The target is a type II toxin-antitoxin system HicB family antitoxin from Bacteroidales.

Target sequence: MDRASKNVHFEGKWEGANKQVEVKLSLIIFEDSGSQVVYCPALDVYGYGVTEKEALDSFKVCLGEFLKYTLNKGTLHSEMAKMGWTIRKKKFTPPLFSKLLKINEDFSDIFNNHNFKKIDQNINIPILA

Starting antibody Fv, with each chain numbered sequentially: VH: EVQLQQSGAELVKPGASVKLSCTASGFITQLYYIHWVKQRPEQGLEWIGRILMGLKLARYDPKFQGKATITADTSSNSAYLQVSSLTSEDTAVYYCARSFSSGSPFDYWGQGTSVTVSS VL: DIQMTQTTSSLSASLGDRVTISCRASQDISSSDNWYQQKPDGTVKLLIYYTSHLESGVPSRFSGSGSGTDYSLTISNLEQEDVATYFCQQSDYRPATFGGGTKLEIK

Predicted complex (target, then binder):
């Protein structure tokens, strides 16, 4: 039984953004070809490593790069909308798992072909343009 | 600096296979998709498929299913395209390109690899 | 598959001209139109993404517009370096599909 109540705490300060919204997102953790993988299907961000801790550390780096890339391109909100988010003013509504299974092929493959555990994690999303 | 460096030109016989490489530098490759695009002489661009580098999840245009195989090696930051059972129809320039998500634009392209299938 | 159609396959214009290249999608692509430039040496680069966003490093004389099924790339004040083939692409629906290309030449 997965008791995924532990928060994955992201410690980096996001530069260039003074305001943010905290959103609870599901992370899935699974083994693939001898590696541990941490995946956030709502943002299409993942990390991997030999251990779960290494995979989580890798995920934190990739999440930072996702935010940096999309903010620099001015596309954070449009990329999130393509991933199934609803964004209204300063309210960010992540996609449900059922929606993700329909629109995200990579998540659908993982969901159907791997044993995984799920944890929920608070993630801060910048709201500056 | 973002770069996609592709392997050199290939001259191959019909019926053989060829494996092309695309090596990424200057970005965190596991966050990105690498796409493969075919361009036959004096023709347009044709999407073959893509792979999500860290998860090694490949998707293909149905026309290339069974003909093309896309793989990745995260330790070398490289993606590969194998084209099997080569015919004259496979003579083309093959590009790799990256995208941030499966539905986003291809913001950086490799220089292309020329494959010539001679009889 | 979503078909992207560029009805003009080749176009000849003079330096300083303003040219517009059209692209039509077989269905609504929700402004996911992208434009690429392929130079004669084969080099390909992104010019415009999501209809109207200019990629970093691309001259401001390039612009894009459109919605629904109809999209266009405009090059103002045409320069010699703009000799290239221009491809539209939709990237939101799988498989990603390209227009047939419009080859631009300078008179």
């Amino acid at each position: 039984m997965d008791r995924a109540s532990k928060n994955v705490h992201f410690e980096g300060k996001w530069e260039g953004a003074n305001k943010q919204v905290e959103v609870k997102l599901s992370l899935i953790i699974f083994e693939d070809s001898g590696s541990q993988v941490v995946y956030c299907p709502a943002l299409d961000v993942y990390g991997y490593g030999v251990t779960e801790k290494e995979a989580l550390d890798s995920f934190k780096v990739c999440l930072g790069e996702f935010l940096k890339y999309t903010l620099n391109k001015g596309t954070l909100h449009s990329e999130m909308a393509k991933m199934g988010w609803t964004i209204r003013k300063k309210k960010f509504t992540p996609p449900l798992f059922s929606k993700l299974l329909k629109i995200n092929e990579d998540f659908s493959d993982i969901f159907n072909n791997h044993n995984f555990k799920k944890i929920d994690q608070n993630i801060n999303i910048p709201i500056l343009a | 600096e973002v770069q996609l460096q592709q392997s050199g030109a290939e001259l191959v016989k019909p019926g053989a296979s060829v494996k092309l490489s695309c090596t990424a530098s200057g970005f965190i490759t596991q966050l990105y998709y690498i796409h493969w695009v075919k361009q036959r002489p004096e023709q347009g661009l044709e999407w073959i498929g893509r792979i999500l580098m860290g998860l090694k999840l490949a998707r293909y245009d149905p026309k290339f299913q069974g003909k093309a195989t896309i793989t990745a090696d995260t330790s070398s930051n490289s993606a590969y395209l194998q084209v099997s059972s080569l015919t004259s129809e496979d003579t083309a320039v093959y590009y790799c390109a990256r995208s941030f998500s499966s539905g986003s634009p291809f913001d950086y392209w490799g220089q292309g690899t020329s494959v010539t299938v001679s009889s | 598959d979503i078909q992207m159609t560029q009805t003009t396959s080749s176009l000849s214009a003079s330096l300083g001209d303003r040219v517009t290249i059209s692209c039509r999608a077989s269905q609504d692509i929700s402004s996911s139109d992208n434009w690429y430039q392929q130079k004669p040496d084969g080099t390909v680069k992104l010019l415009i993404y999501y209809t109207s966003h200019l990629e970093s490093g691309v001259p401001s004389r390039f612009s894009g517009s459109g919605s629904g099924t109809d999209y266009s790339l405009t090059i103002s004040n045409l320069e010699q370096e703009d000799v290239a083939t221009y491809f539209c692409q939709q990237s939101d629906y799988r498989p990603a599909t390209f227009g047939g290309g419009t080859k631009l030449e300078i008179k």

All structures and binding effects here come from a prediction model, and none from a laboratory measurement.

The first round is heavy L31Y+G103L. Heavy Leu31, in CDR-H1, rests against Cys62 and Glu65 on a target helix, while heavy Gly103, in CDR-H3, makes a backbone hydrogen bond to target Lys82. The pair is predicted to be advantageous and becomes the baseline. Heavy Tyr31 lies against target Tyr46, Val61 and Cys62 and hydrogen bonds to both the backbone and side chain of Ser58. Heavy Leu103 keeps the glycine's backbone bond. Tyrosine's longer reach and polar tip probably help, though the mutations are not tested separately.

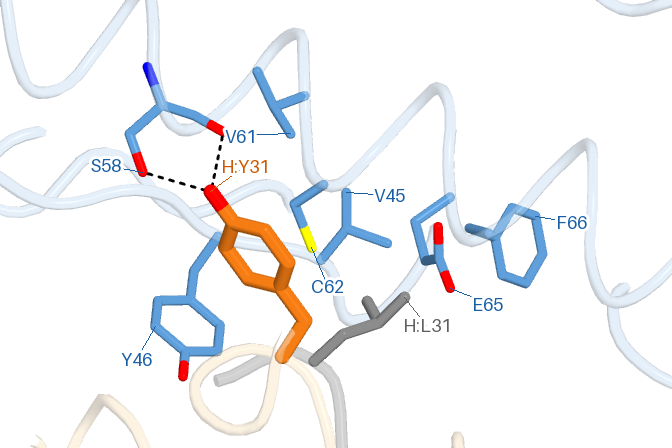
Heavy L31Y near target Tyr46, Ser58, Val61 and Cys62, with the old side chain gray, the new one orange and target residues blue. Throughout, dashed lines are the polar contacts of just the one model drawn; only those that persist from model to model count as bonds in the text.

Next comes heavy D107Y + light Y50R. Heavy Asp107, in CDR-H3, hydrogen bonds to target Tyr69 and forms a salt bridge with Lys73. Light Tyr50, in CDR-L2, covers target Thr75, Ser78, Glu79 and Lys82, hydrogen bonding to the last two. Predicted affinity falls sharply. The model cannot place this variant reliably, so there are no new contacts to interpret. Losing the acid, the ring or both could be responsible.

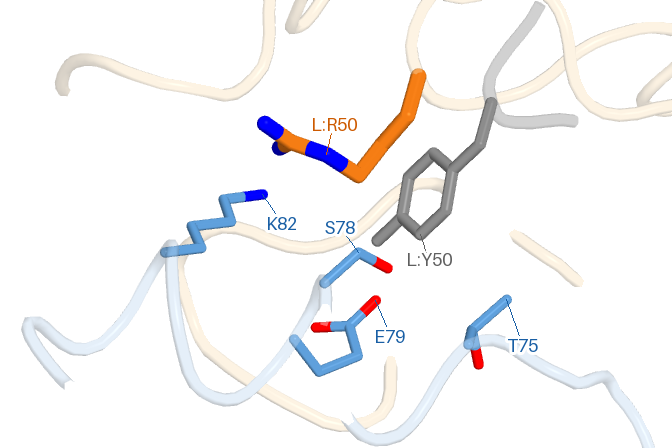
Light Y50R with target Thr75, Ser78, Glu79 and Lys82.

Heavy I28V shortens a CDR-H1 residue that only grazes target Val61 and Glu65. The mutation is predicted to be tolerated, with no clear gain, and is not kept. The valine has no consistent contact with the target, suggesting that this position contributes little. The salt bridge from heavy Asp107 to target Lys73 also disappears, so it seems dispensable.

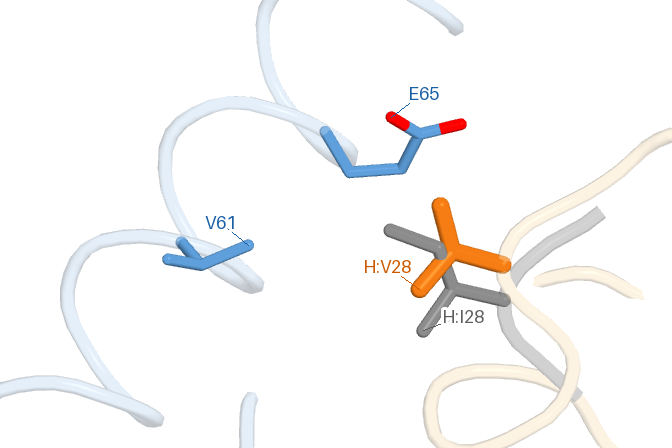
Heavy I28V beside target Val61 and Glu65.

In heavy F100L + light Y49D, the CDR-H3 phenylalanine starts out against target Glu65, Phe66 and Tyr69. Light Tyr49, a framework residue, leans on target Lys73 and Thr75 and hydrogen bonds to the Lys73 backbone. This combination is computed to be unfavorable. Heavy Leu100 still reaches target Phe66 and Tyr69. Light Asp49 gains a salt bridge to target Lys73 but loses the backbone bond and Thr75. An exposed charge pair may be a poor substitute for the tyrosine's fit.

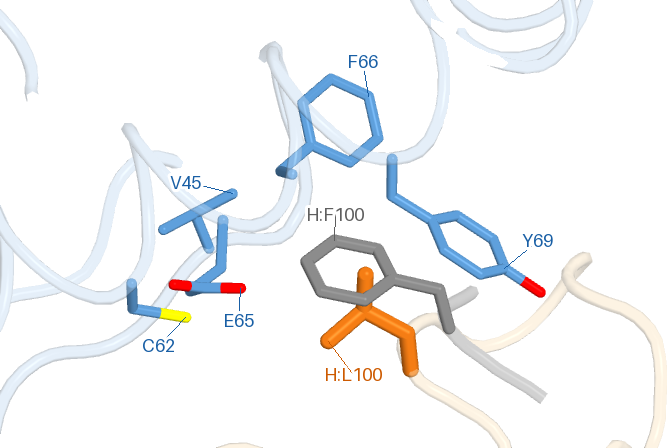
Heavy F100L near target Glu65, Phe66 and Tyr69.

The following round is heavy Y33F+L57D. Heavy Tyr33, in CDR-H1, hydrogen bonds to target Asp44 and Asp106, and heavy Leu57, in CDR-H2, touches that same Asp106. By the model, the variant is less likely to bind. Without the hydroxyl, heavy Phe33 only brushes target Asp106, and heavy Asp57 makes no lasting contact. Removing a hydrogen bond donor and adding negative charge both seem ill suited to this acidic patch.

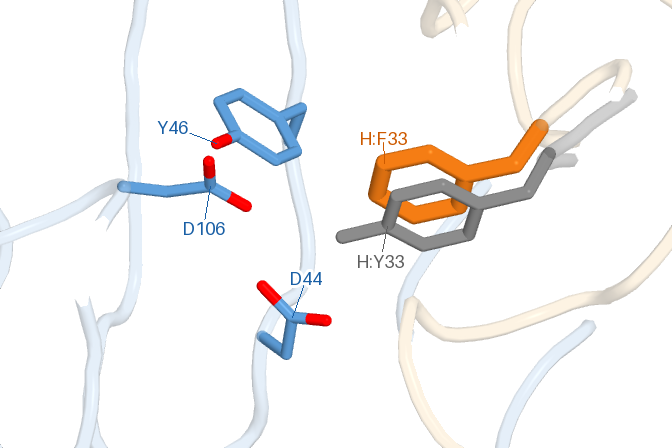
Heavy Y33F with target Asp44, Tyr46 and Asp106.

Heavy F100Q puts a polar side chain where the ring meets target Glu65, Phe66 and Tyr69. Predicted affinity is about unchanged, and the baseline stays. Glutamine holds on to target Phe66 and Tyr69, just as leucine does, so an aromatic ring appears unnecessary here. That points toward light Y49D as the cause of the earlier loss, without proving it.

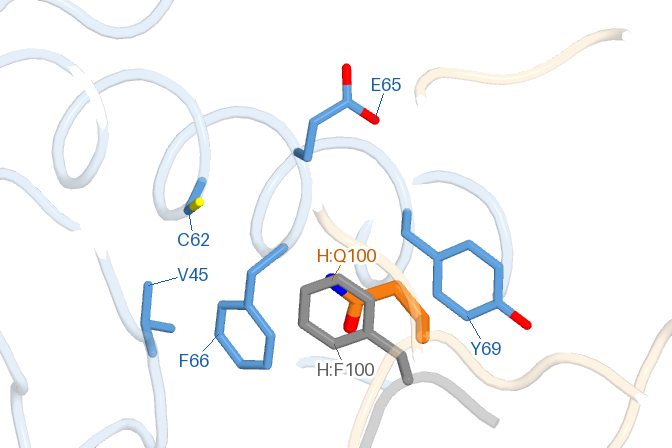
Heavy F100Q beside target Glu65, Phe66 and Tyr69.

Heavy R59T+R98Y replaces two arginines. Heavy Arg59, in CDR-H2, forms salt bridges with Glu105, Asp106 and Asp109 on a target helix, whereas heavy Arg98, at the base of CDR-H3, hardly reaches target Tyr69. The pair is predicted to be severely damaging, and no dependable binding geometry emerges. Threonine cannot replace those salt bridges, which is the simplest explanation, although heavy Arg98 might also support the shape of its loop.

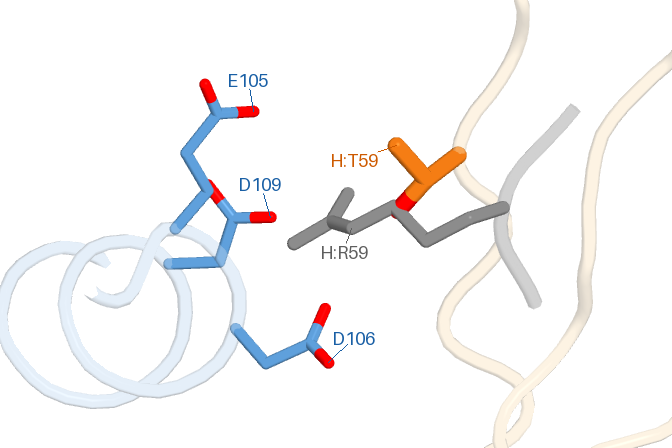
Heavy R59T with target Glu105, Asp106 and Asp109.

With heavy L103N + light Y50V, the positions in play are the leucine whose backbone bonds to target Lys82 and the tyrosine spanning target Thr75, Ser78, Glu79 and Lys82. Predicted affinity falls. Heavy Asn103 only skims target Glu79, light Val50 makes faint contact with Thr75 and Lys82, and light Ser91 loses its hydrogen bonds to target Lys82. The new side chains probably leave too much of this helix uncovered.

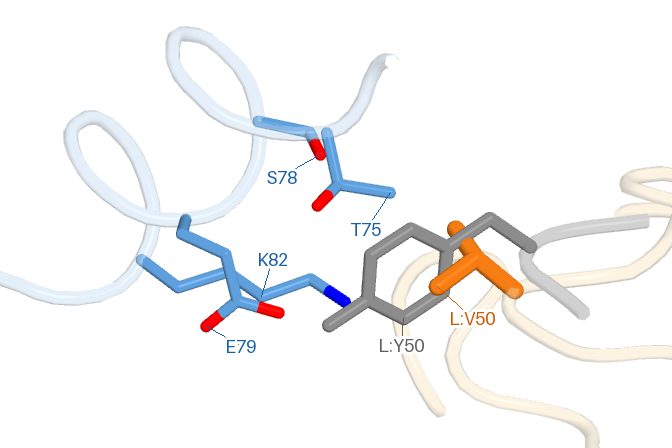
Light Y50V near target Thr75, Ser78, Glu79 and Lys82.

Heavy Y31E changes the tyrosine that contacts target Tyr46, Val61 and Cys62 and hydrogen bonds to Ser58. The model computes this to be unfavorable. Glutamate sits against target Val45, Tyr46 and Cys62 and bonds to the Tyr46 backbone, but gives up Ser58 and Val61. This largely uncharged site seems to prefer a ring with a hydroxyl to a carboxylate, which is costly to strip of water.

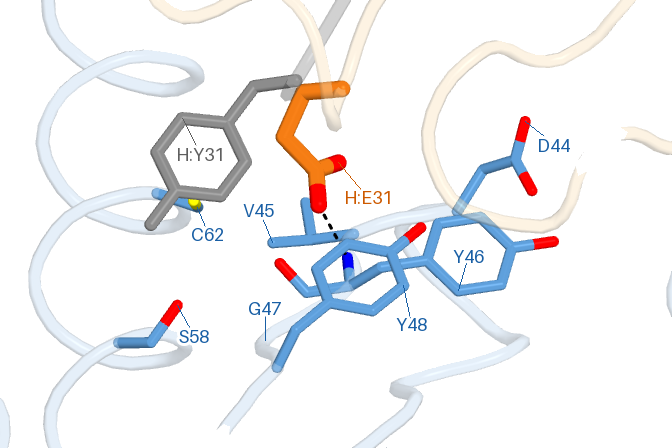
Heavy Y31E among target Val45, Tyr46, Ser58 and Cys62.

Then comes heavy S102K + light Y50F. Heavy Ser102, in CDR-H3, just reaches target Asp44, and the hydroxyl of light Tyr50 is within bonding distance of target Glu79 and Lys82. Predicted affinity rises substantially, and both mutations enter the baseline. Heavy Lys102 forms salt bridges with target Asp44 and Asp106 and a hydrogen bond with Asn104, while heavy Arg50 loses its own bridge to Asp106. Light Phe50 stays against target Thr75 and Glu79 without the hydrogen bonds. A long, positive side chain between two acids is the likelier source of the gain, but neither mutation is tested alone.

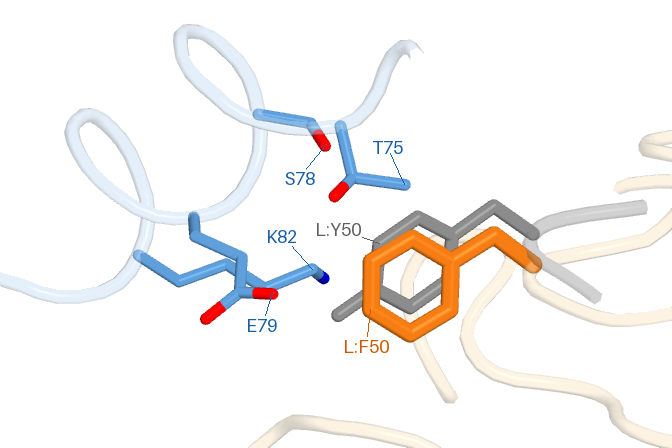
Light Y50F with target Thr75, Ser78, Glu79 and Lys82.

Heavy L55S+R59Y alters two CDR-H2 positions. Heavy Leu55 lies across target Phe30, Asp32, Val37, Tyr46 and Tyr48, on a surface built largely from strands, and heavy Arg59 pairs with target Glu105, Asp106 and Asp109. This variant is much less likely to bind, by the model. Heavy Ser55 retains only glancing contact with target Asp32 and Val37. Heavy Tyr59 touches target Asp106 and Asp109 but offers no charge. Lost nonpolar coverage and lost salt bridges may both contribute.

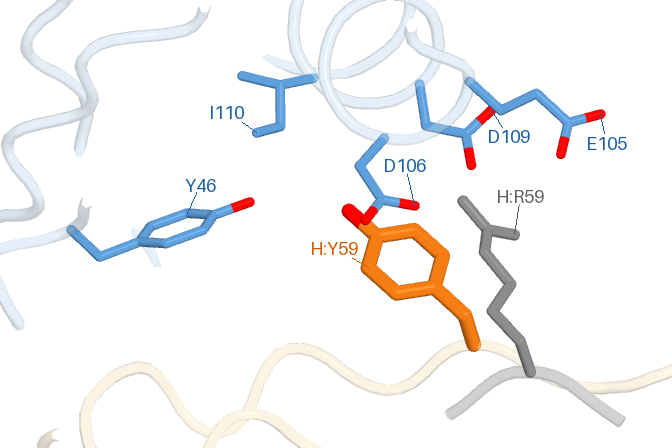
Heavy R59Y near target Glu105, Asp106, Asp109 and Ile110.

The next round is heavy F100Y + light R94Q. Heavy Phe100 now contacts target Cys62, Glu65, Phe66 and Tyr69, and light Arg94, in CDR-L3, forms a salt bridge with target Glu105. The result is computed to be strongly unfavorable. Heavy Tyr100 keeps these contacts except Cys62, light Gln94 has no stable partner on the target, and heavy Ser101 and Ser104 lose hydrogen bonds to target Glu79. The missing salt bridge is a natural suspect, though the added hydroxyl could also disturb CDR-H3.

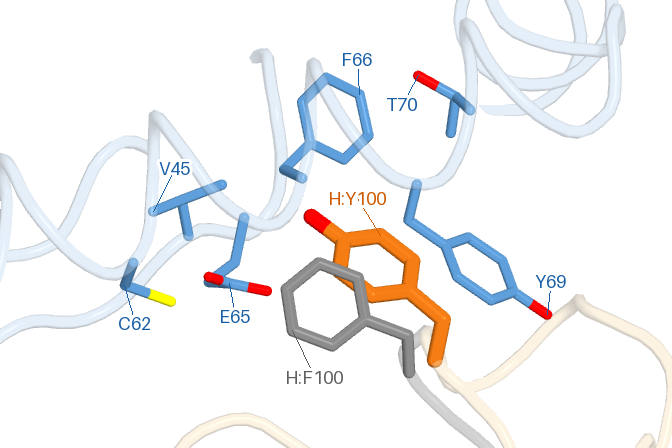
Heavy F100Y beside target Cys62, Glu65, Phe66 and Tyr69.

Heavy L55R acts on the leucine that covers target Phe30, Asp32, Val37, Tyr46 and Tyr48. It is predicted to be advantageous and is carried forward into the baseline. Arginine preserves contact with the aromatic residues, extends to target Ile110 and forms a salt bridge with Asp32. Its long stem apparently does much of leucine's job while the charged tip finds a partner. The gain comes even though heavy Arg59 loses its bridge to target Asp109.

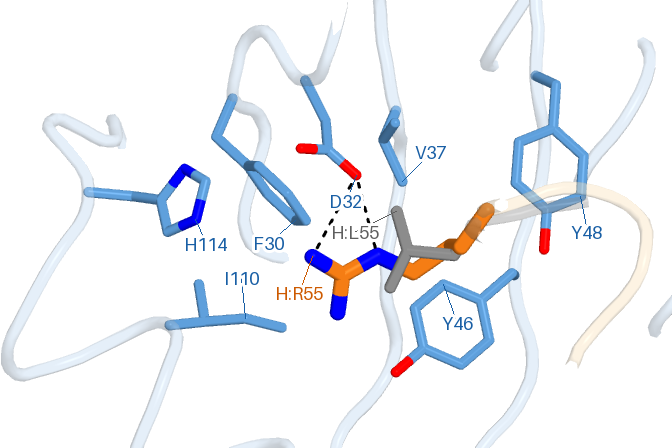
Heavy L55R among target Phe30, Asp32, Tyr46, Tyr48 and Ile110.

Heavy R55D reverses the charge of that arginine, which pairs with target Asp32 and rests on Phe30, Tyr46, Tyr48 and Ile110. Predicted affinity drops steeply. Aspartate makes only slight contact with target Val37, Tyr46 and Tyr48. It is probably too short to cover the rings and may be repelled by target Asp32, in keeping with a site that favors bulk and positive charge.

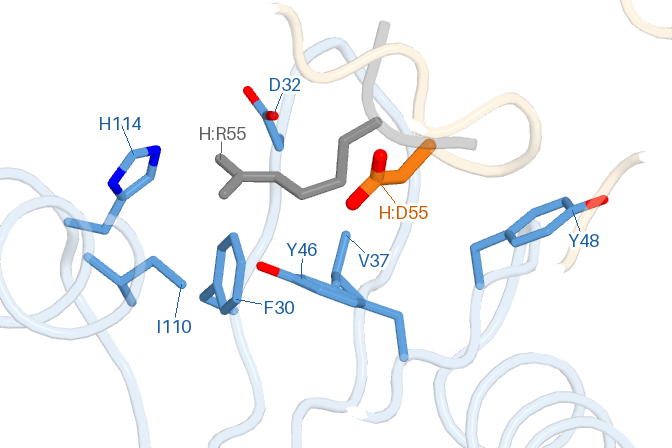
Heavy R55D with target Phe30, Asp32, Val37, Tyr46 and Tyr48.

In heavy R59H + light E55W, both original residues make salt bridges: heavy Arg59 to target Glu105 and Asp106, and light Glu55, in CDR-L2, to target Lys73. The model predicts the pair to be highly damaging. Heavy His59 manages a hydrogen bond to target Asp106, and light Trp55 lies against target Lys73, but the salt bridges are gone. Neutral contact seems unable to stand in for charge pairing, though the cost cannot be divided between the two sites.

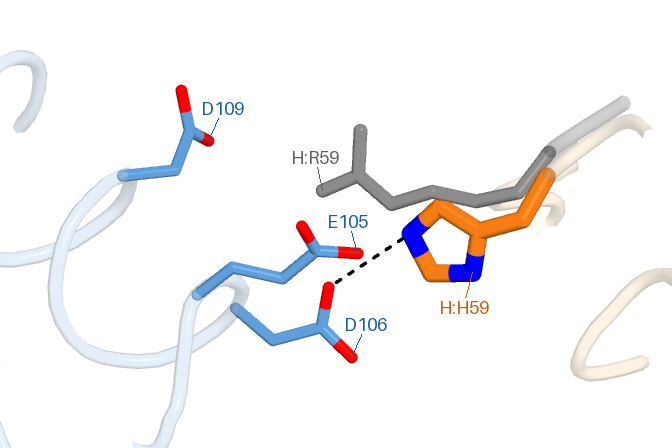
Heavy R59H near target Glu105, Asp106 and Asp109.

Light Y49E+R94H changes the tyrosine that touches target Thr75 and bonds to the Lys73 backbone, along with the arginine paired with target Glu105. By the model, binding becomes less likely. Light Glu49 forms a salt bridge with target Lys73 and keeps Thr75, but loses the backbone bond and sits near the like charge of Glu79. Light His94 has no persistent target contact. As with aspartate at light 49, the new salt bridge apparently fails to make up for what the variant loses.

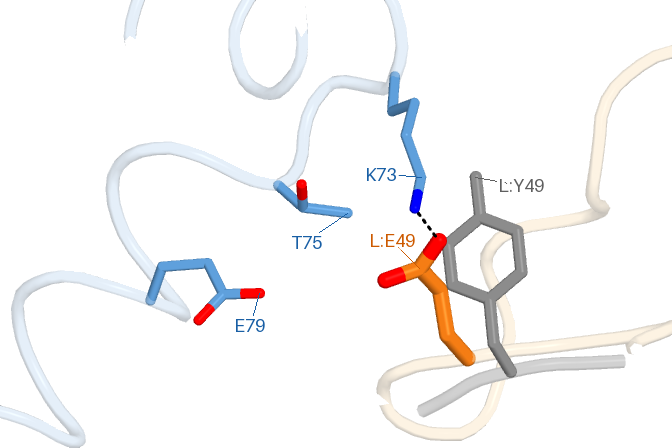
Light Y49E with target Lys73, Thr75 and Glu79.

The best design overall carries heavy L31Y+L55R+S102K+G103L and light Y50F. It is predicted to bind far better than the starting antibody, with a confidently modelled interface.

Final sequence: VH: EVQLQQSGAELVKPGASVKLSCTASGFITQYYYIHWVKQRPEQGLEWIGRILMGRKLARYDPKFQGKATITADTSSNSAYLQVSSLTSEDTAVYYCARSFSKLSPFDYWGQGTSVTVSS VL: DIQMTQTTSSLSASLGDRVTISCRASQDISSSDNWYQQKPDGTVKLLIYFTSHLESGVPSRFSGSGSGTDYSLTISNLEQEDVATYFCQQSDYRPATFGGGTKLEIK

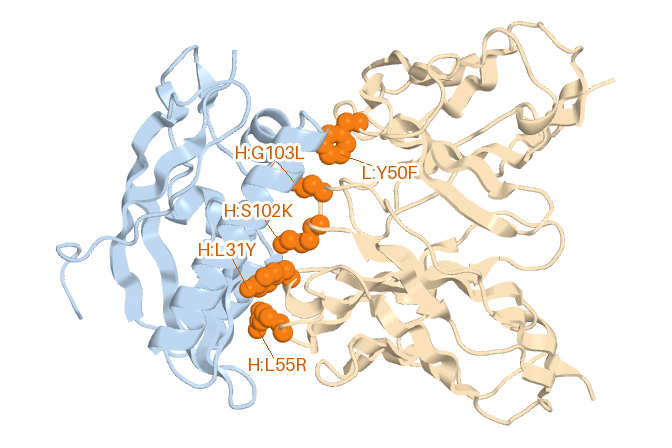
The whole final complex, with the target pale blue, the binder pale orange and side chains that differ from the start as orange spheres.

Against this target, the predictions favor long, positive side chains facing the acidic residues: heavy Arg55 at target Asp32, heavy Lys102 at Asp44 and Asp106, heavy Arg59 at Glu105 and Asp106, and light Arg94 at Glu105. Only heavy 55 is established by single mutations, but every variant that replaces heavy Arg59 or light Arg94 fares worse in the model.

The predictions also favor rings along the target's helices. Heavy Tyr31 fits between target Tyr48, Val61 and Cys62 while bonding to Ser58, light Tyr49 meets Lys73 and Thr75, and light Phe50 covers Thr75 and Glu79 with no apparent need for a hydroxyl. Heavy Leu103 adds nonpolar contact with target Lys82 and Met83. Heavy Tyr33, heavy Asp107 and light Glu55 are worth keeping, although they are only ever changed in pairs with other residues. There is some freedom at heavy 28, which accepts valine, and at heavy 100, which accepts glutamine.

The predictions argue against acids at heavy 31 and 55 and, less certainly, at heavy 57 and light 49. They also discourage small side chains at heavy 55 or light 50, and neutral replacements for the arginines facing target Glu105.